The starting design is a 69-residue helical minibinder set against an SRPBCC domain-containing protein from Pseudomonadota. All structures here are generated by a model, and the effects on binding are predicted from those structures, not measured.

Target: MTTQTSVENGNLTVVRTYSAPIEKVFDAWIQTSKIKNWWGCAECTDVRSEVEPKVGGKYNHHMTIDTPAGQHEVEGFATLVEYDPPKRLAYTSNDIEDKMLITVDFVEVPEGTQVTLVHANIPDMKVQGDVKLSDVITGGWSAALEKLDIFLNSEKQAS

Starting binder: SSEARRLYEEARKLSIKDFYRKLPDYSSRIKSQKDRFELMSLLLEYLKEQGEDSERAQRYLFFFLNDGF

A model of the two together, with the target as the first chain:
């Protein structure tokens, strides 16, 4: 499976299909023991999460990141604003005032489960040379969703 | 923005070790998504001047400045 991406009007859409039942794919976004296996960037090594699976619930992630100066911790505080298991979840940052919104839809398909993620309201700007902010965010989500695929396949073998 | 530029000027005076230690503080001072990404852009150029790999810095600065998105 490959990740398909597009950006329109500041909204990044990322689509990937997983060879796993919808409940297993959805739970990988909610169960903290599963999130720790795929969340974050390549430099993230220790992920801990706090998830309250309801509208208004916590969706917090604590990450250790390897930098050239050593390991440093990052805390992300978010809130679930939509929660419709196993079909949909959405969350937004507690600390970012202009409502960076992530929505994730899960749909059963013949091949397994199609995940559609939308990262909304990305500013149209370059962050370094000709690299756009949307390029960085696209790369981040694509890498994370590939790690999720690896994790879900490893669960099939363990069960 | 003036806040992003102000924090950048503060950051570039630090040793690279102190710079990374201060990043969470910088992110907590800026609530606007646009202003955080302006700071990110300034910091990426600083890190490039310090010899860091830009692709790697793009990945982790995004997390430091965007609170787990």
């Amino acid at each position: 499976m490959t990740t398909q991406t597009s950006v329109e009007n500041g909204n990044l859409t990322v689509v990937r299909t997983y060879s796993a039942p919808i409940e297993k794919v959805f739970d990988a976004w909610i169960q903290t023991s599963k999130i720790k296996n795929w969340w974050g960037c390549a430099e993230c090594t220790d992920v801990r999460s706090e998830v309250e699976p309801k509208v208004g619930g916590k969706y917090n992630h604590h990450m250790t990141i390897d930098t050239p100066a050593g390991q440093h911790e990052v805390e992300g505080f978010a809130t679930l604003v939509e929660y419709d298991p196993p079909k949909r979840l959405a969350y937004t940052s507690n600390d970012i005032e202009d409502k960076m919104l992530i929505t994730v839809d899960f749909v059963e398909v013949p091949e397994g489960t199609q995940v559609t993620l939308v990262h909304a309201n990305i500013p149209d700007m370059k962050v370094q040379g000709d690299v756009k902010l949307s390029d960085v965010i696209t790369g981040g989500w694509s890498a994370a969703l590939e790690k999720l695929d690896i994790f879900l396949n490893s669960e099939k073998q363990a069960s | 923005s003036s806040e992003a530029r102000r924090l950048y000027e503060e950051a570039r005076k630090l040793s690279i070790k102190d710079f990374y230690r201060k990043l969470p503080d910088y992110s907590s001072r800026i609530k606007s998504q646009k202003d955080r990404f302006e700071l990110m852009s300034l910091l990426l150029e600083y890190l490039k001047e310090q010899g860091e790999d830009s692709e790697r810095a793009q990945r982790y600065l995004f997390f430091f400045l965007n609170d787990g998105f």

The binder's helix 3 lays Phe37 and Leu44 against a target surface that includes Met100, Met125 and Val127. Helix 4 presents Tyr60, Phe62, Phe63 and Phe64 to largely nonpolar target residues, while its Arg59 forms a salt bridge with target Glu43. Binder Ser54, Gln58 and the Leu44 backbone all hydrogen-bond to target Gln128. Each variant is compared with the current lead, initially this design.

## Variant 1

Q: What does K31H+L44I do?

A: It is predicted to weaken binding. In the loop before helix 3, His31 keeps the backbone hydrogen bond to target Glu97 but loses lysine's packing there. Ile44 still meets target Val127 and Gln128, without the backbone bond to Gln128. Either loss could matter.

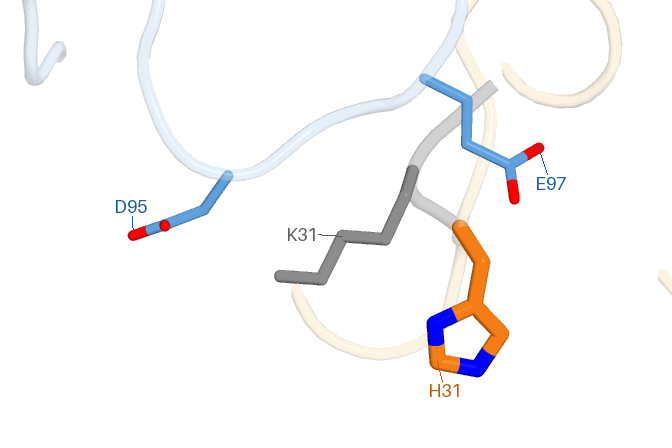
K31H is shown near target Asp95 and Glu97, with the old side chain gray, the new one orange and target residues blue. Dashes in these pictures mark polar contacts in a single prediction; some don't hold up in repeat predictions, and the text doesn't count them.

## Variant 2

Q: How do two loop glutamates, S32E+G68E, fare?

A: Predicted affinity falls. Both binder positions previously made little contact. Now Glu32 sits near target Glu97, where like charges probably repel, and Glu68 presses against target Ser93 and Met100. Binder Gln33 also loses hydrogen bonds to target Asp98 and Asn121.

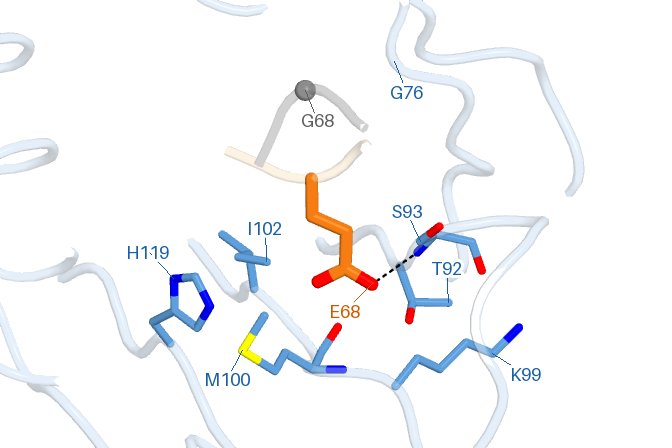
G68E is shown with target Ser93, Met100 and Ile102.

## Variant 3

Q: What follows from D67G+F69N at the binder's tail?

A: This variant is predicted to bind better and becomes the current lead. Gly67 removes a negative charge near target Asp95, which now forms a salt bridge with binder Arg36. Asn69 rests against target Trp141, giving up phenylalanine's contacts around Tyr91 and Ile102. Relief of repulsion is a plausible cause, though the swaps are not tested separately.

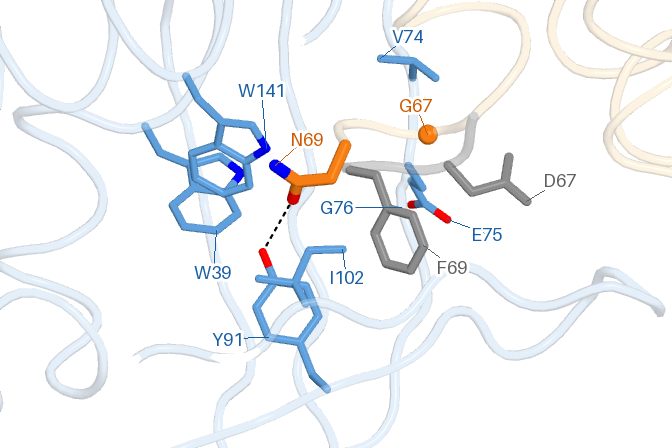
D67G+F69N is shown with target Val74, Gly76, Tyr91, Ile102 and Trp141.

## Variant 4

Q: Which way does S41E+E52F move things?

A: Predicted affinity is far lower. In the current lead, Ser41 in helix 3 hydrogen-bonds to the backbone of target Val127, and loop residue Glu52 touches target Pro68. The variant cannot be placed reliably, so its contacts are unknown. Glutamate may be too large or too charged for serine's spot.

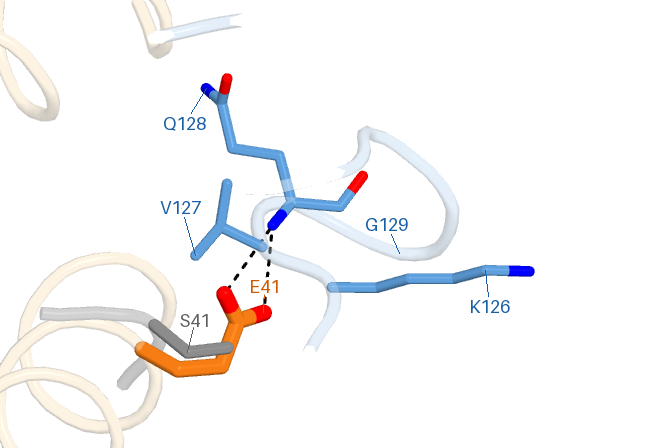
S41E is shown with target Lys126, Val127 and Gln128.

## Variant 5

Q: What about the added bulk of M40W+G68I?

A: It is predicted to bind far worse. Trp40 in helix 3 finds no lasting contact, where methionine only grazed the target. Ile68 reaches target Tyr91 and Ile102, but binder Ser41, Leu44 and Ser54 lose their hydrogen bonds to the target's Val127–Gln128 stretch. The larger side chains may shift the binder away from that loop.

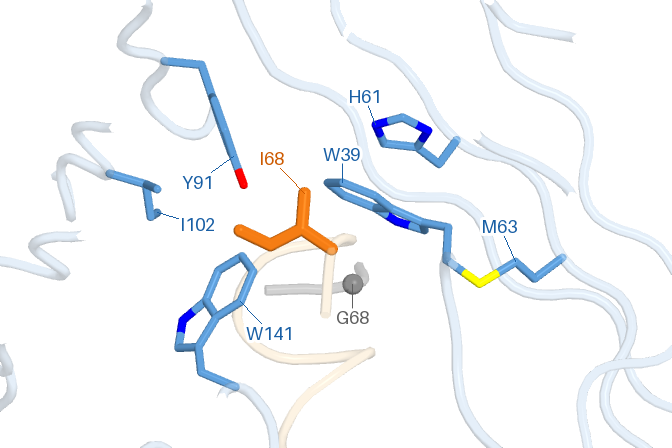
G68I is shown among target Trp39, Tyr91, Ile102 and Trp141.

## Variant 6

Q: What comes of E52D+S54T?

A: Predicted affinity falls sharply. The shorter Asp52 no longer holds target Pro68, and Thr54 in helix 4 loses serine's hydrogen bond to target Gln128. Binder Phe64 also slips off target Ile65 and Thr67. Both swaps preserve chemical character, which suggests that reach and shape matter here.

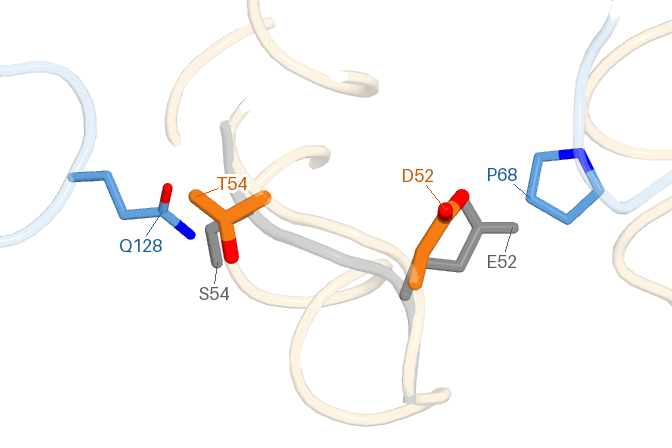
E52D+S54T is shown beside target Pro68 and Gln128.

## Variant 7

Q: How does the binder respond to R36A+E45Q+R59E?

A: The predicted effect is strongly negative, and no dependable bound arrangement emerges. In the current lead, Arg36 and Arg59 pair with target Asp95 and Glu43, while Glu45 hardly meets the target. Removing both arginines and putting an acid where one faced Glu43 probably spoils the charge match.

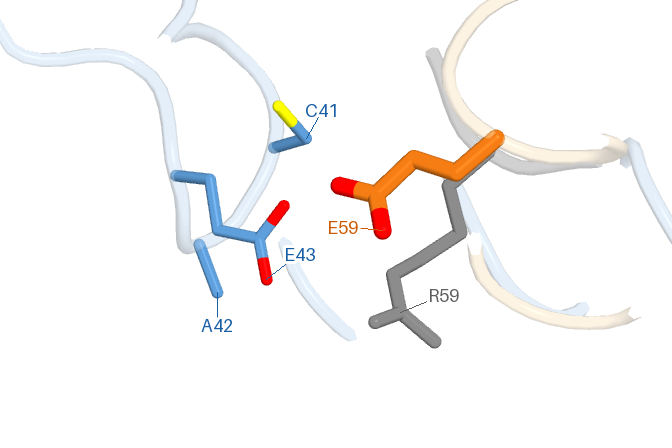
R59E is shown with target Cys41, Ala42 and Glu43.

## Variant 8

Q: What happens with the smaller side chains of Q33N+S41A+Y60I?

A: Predicted affinity rises, making this the current lead. In helix 3, Asn33 keeps target Ile96 and Asp98 but lets go of Met100, Asn121 and Pro123. Ala41 stays against target Val127 without serine's hydrogen bond, and Ile60 retains tyrosine's partners except target Pro68. Binder Tyr20 picks up that proline and binder Lys34 gains a backbone bond to target Asp98, although the Arg36 salt bridge is lost. These mixed changes do not clearly explain the gain.

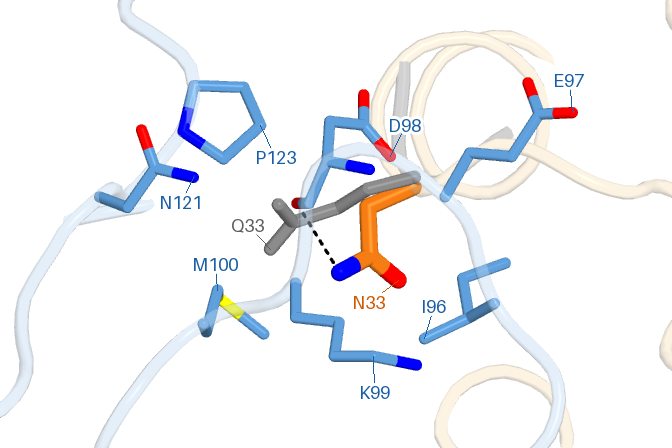
Q33N is shown with target Ile96, Asp98, Met100 and Pro123.

## Variant 9

Q: Where does S27R+F62Y take the design?

A: It is predicted to strengthen binding, and both swaps join the current lead. In helix 2, Arg27 reaches the backbone of target Glu75 with a hydrogen bond, where serine had no stable partner. Tyr62 keeps phenylalanine's contacts with Leu133 and Ile137 on a target helix and adds Val136. Binder Asn69 also gains contact with target Trp39 and a bond to the Gly40 backbone. Either swap could be responsible.

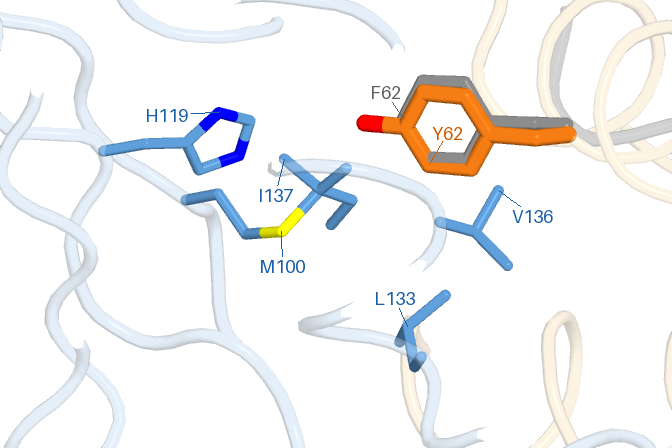
F62Y is shown with target Leu133, Val136 and Ile137.

## Variant 10

Q: What does E38D+L44F+E45W do in helix 3?

A: The variant is predicted to bind much worse. Binder positions 38 and 45 make little contact before or after. Phe44, however, loses leucine's contact with target Val127 and the backbone bond to Gln128. A poor fit of the ring against this loop is a reasonable, unproven explanation.

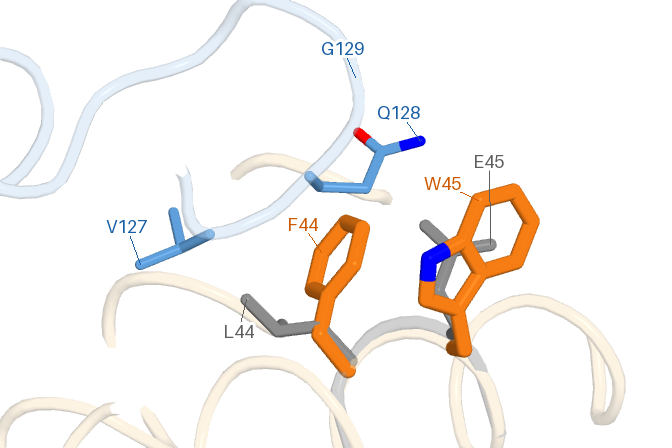
L44F+E45W is shown beside target Val127, Gln128 and Gly129.

## Variant 11

Q: How about two methionines, K31M+N69M?

A: Predicted affinity is about the same, so the current lead stays. Met31 keeps the bond to target Glu97, which uses only backbone atoms. Met69 remains against target Trp39 and Trp141 and trades the hydrogen bond to Gly40 for packing, perhaps an even exchange.

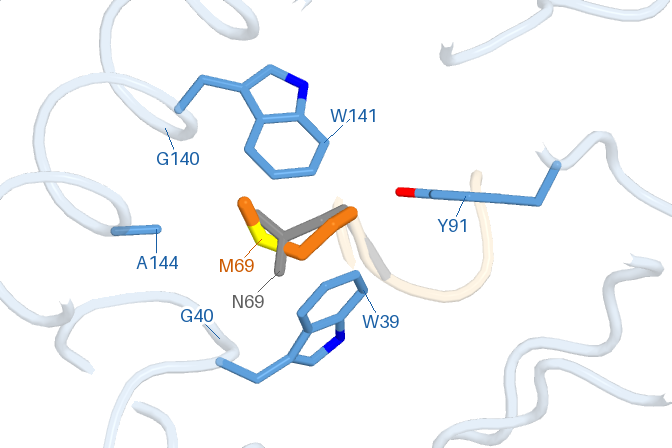
N69M is shown with target Trp39, Gly40 and Trp141.

## Variant 12

Q: What is the effect of S32T+R36F+S54A?

A: The predicted effect is negative. Thr32 gains contact with target Glu97. Phe36 still touches target Ile96 but cannot form the salt bridge to Asp95, which the current lead has regained, and Ala54 cannot hydrogen-bond to target Gln128. The lost polar pairings probably outweigh the added packing.

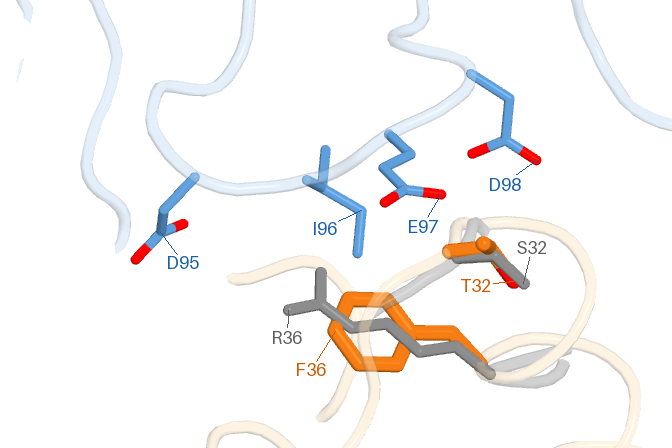
S32T+R36F is shown along target Asp95, Ile96, Glu97 and Asp98.

## Variant 13

Q: How does E38K+Y62N compare?

A: Predicted affinity is lower. Lys38, like the glutamate it replaces, only brushes target Met125. Asn62 keeps target Val136 but loses Leu133 and Ile137, suggesting that a small polar side chain covers this nonpolar patch less well than a ring does.

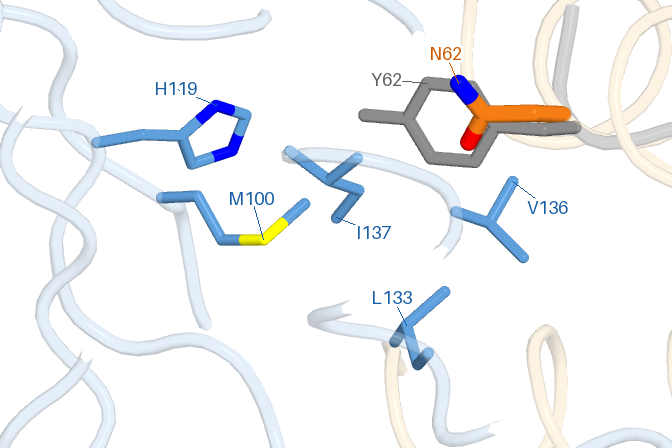
Y62N is shown with target Leu133, Val136 and Ile137.

## Variant 14

Q: What results from S32P+A41I+Q58I?

A: It is predicted to weaken binding greatly. Pro32 gains contacts with target Asp95 and Glu97, including a backbone bond, but binder Lys31 and Asn33 lose their backbone bonds to that loop. Ile41 adds target Lys126 to alanine's Val127 contact, while Ile58 keeps target Val136 and forfeits the bond to Gln128. The new contacts apparently cannot replace the original hydrogen bonds.

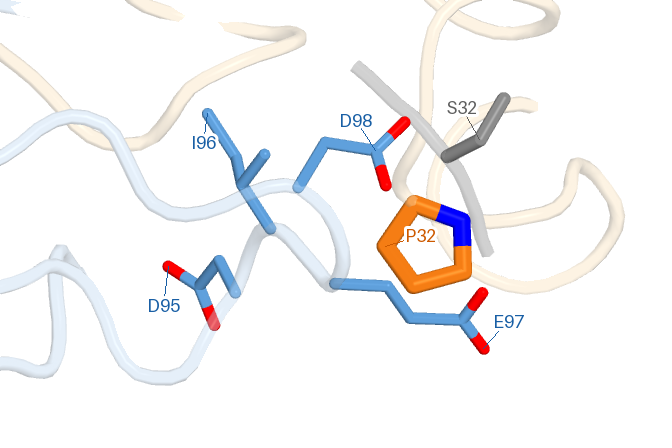
S32P is shown beside target Asp95, Glu97 and Asp98.

## Variant 15

Q: What do three asparagines, P24N+K31N+Y62N, bring?

A: Predicted affinity falls. In helix 2, Asn24 bonds to the backbone of target Glu73, which proline scarcely reached, and Asn31 keeps its backbone bond to target Glu97. Yet Asn62 again loses target Leu133 and Ile137, and binder Ser54 releases target Gln128. The repeat casts suspicion on Y62N without isolating it.

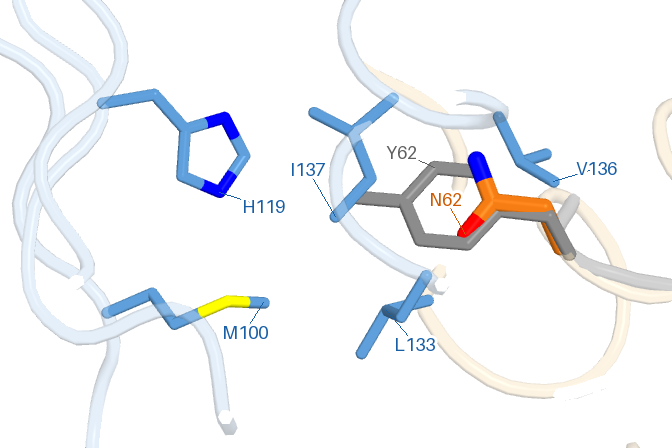
Y62N is shown among target Met100, Leu133, Val136 and Ile137.

## Variant 16

Q: How does the more polar pair F37H+I60T fare?

A: Predicted binding is essentially unchanged, and neither swap is kept. His37 holds target Met125 and Leu133 but loses Met100, while Thr60 holds target Glu43 and Ile65 but loses Thr67. Similar shapes may preserve enough packing, and a new salt bridge from binder Arg27 to target Asp95 may compensate.

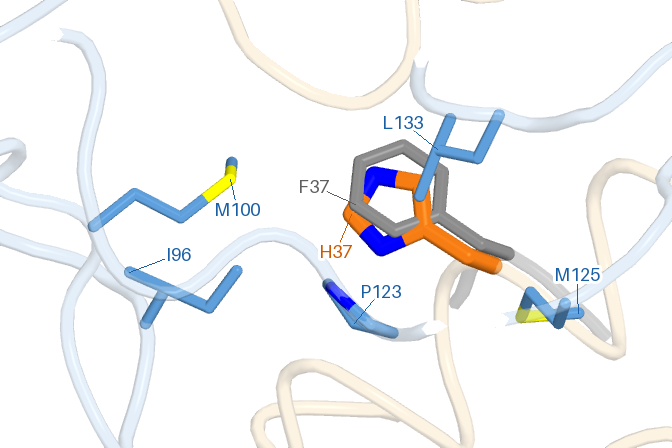
F37H is shown with target Met100, Met125 and Leu133.

## Variant 17

Q: What happens with E45D+N69F?

A: The predicted effect is roughly neutral, so the current lead stands. Asp45 stays at the fringe of the interface. Phe69 loses asparagine's hydrogen bond but spreads across target Trp39, Gly40, Gly140, Trp141 and Ala144. That phenylalanine returns at no evident cost hints that D67G mattered more in variant 3, though its surroundings have since changed.

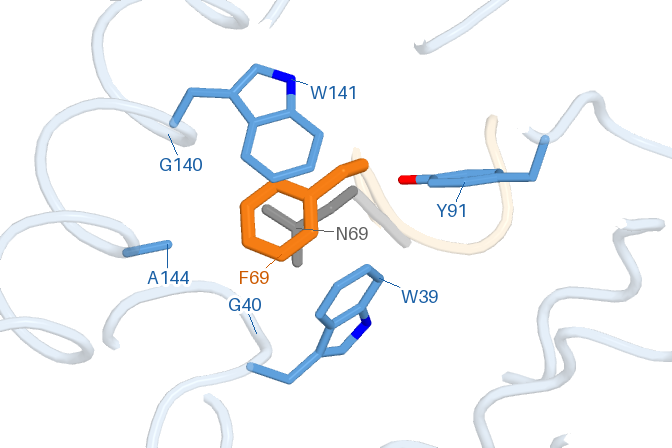
N69F is shown with target Trp39, Gly40, Trp141 and Ala144.

## What the target wants

The best design is variant 9, which carries S27R+Q33N+S41A+Y60I+F62Y+D67G+F69N. It is predicted to bind far better than the start, with a confidently modelled interface.

Final binder: SSEARRLYEEARKLSIKDFYRKLPDYRSRIKSNKDRFELMALLLEYLKEQGEDSERAQRILYFFLNGGN

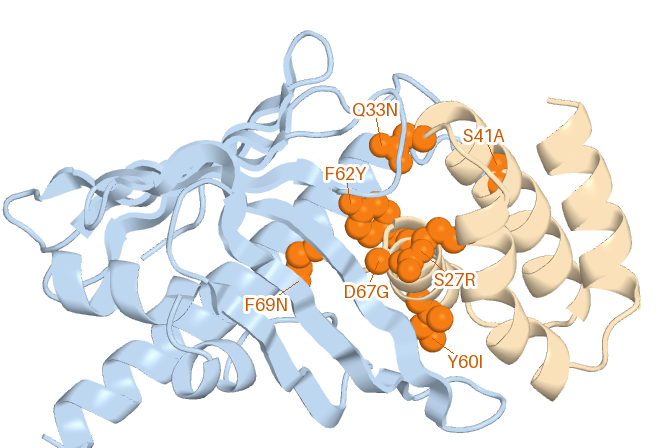
The final complex is shown with the target pale blue, the binder pale orange and the side chains that differ from the start as orange spheres.

The predictions favor a largely nonpolar binder face. On helix 4, that means an aromatic ring at 62 against target Leu133 and Ile137, alongside Phe63 and Phe64, which are never varied. On helix 3, it means leucine at 44 and a small residue at 41 against target Val127. Around this face, they favor Ser54 and Gln58 as partners for target Gln128, backbone bonds to target Glu97 and Asp98, and arginines at 36 and 59 opposite target Asp95 and Glu43. Binder Arg27 and an uncharged residue at 67 also accompany predicted gains.

Binder positions 37, 60 and 69 appear more tolerant. The predictions argue against acids facing the target's acidic loops, bulk in place of binder Gly68, and swaps that disturb the hydrogen bonds to target Gln128, however conservative they look. Because every variant combines swaps, these preferences for single positions remain inferences.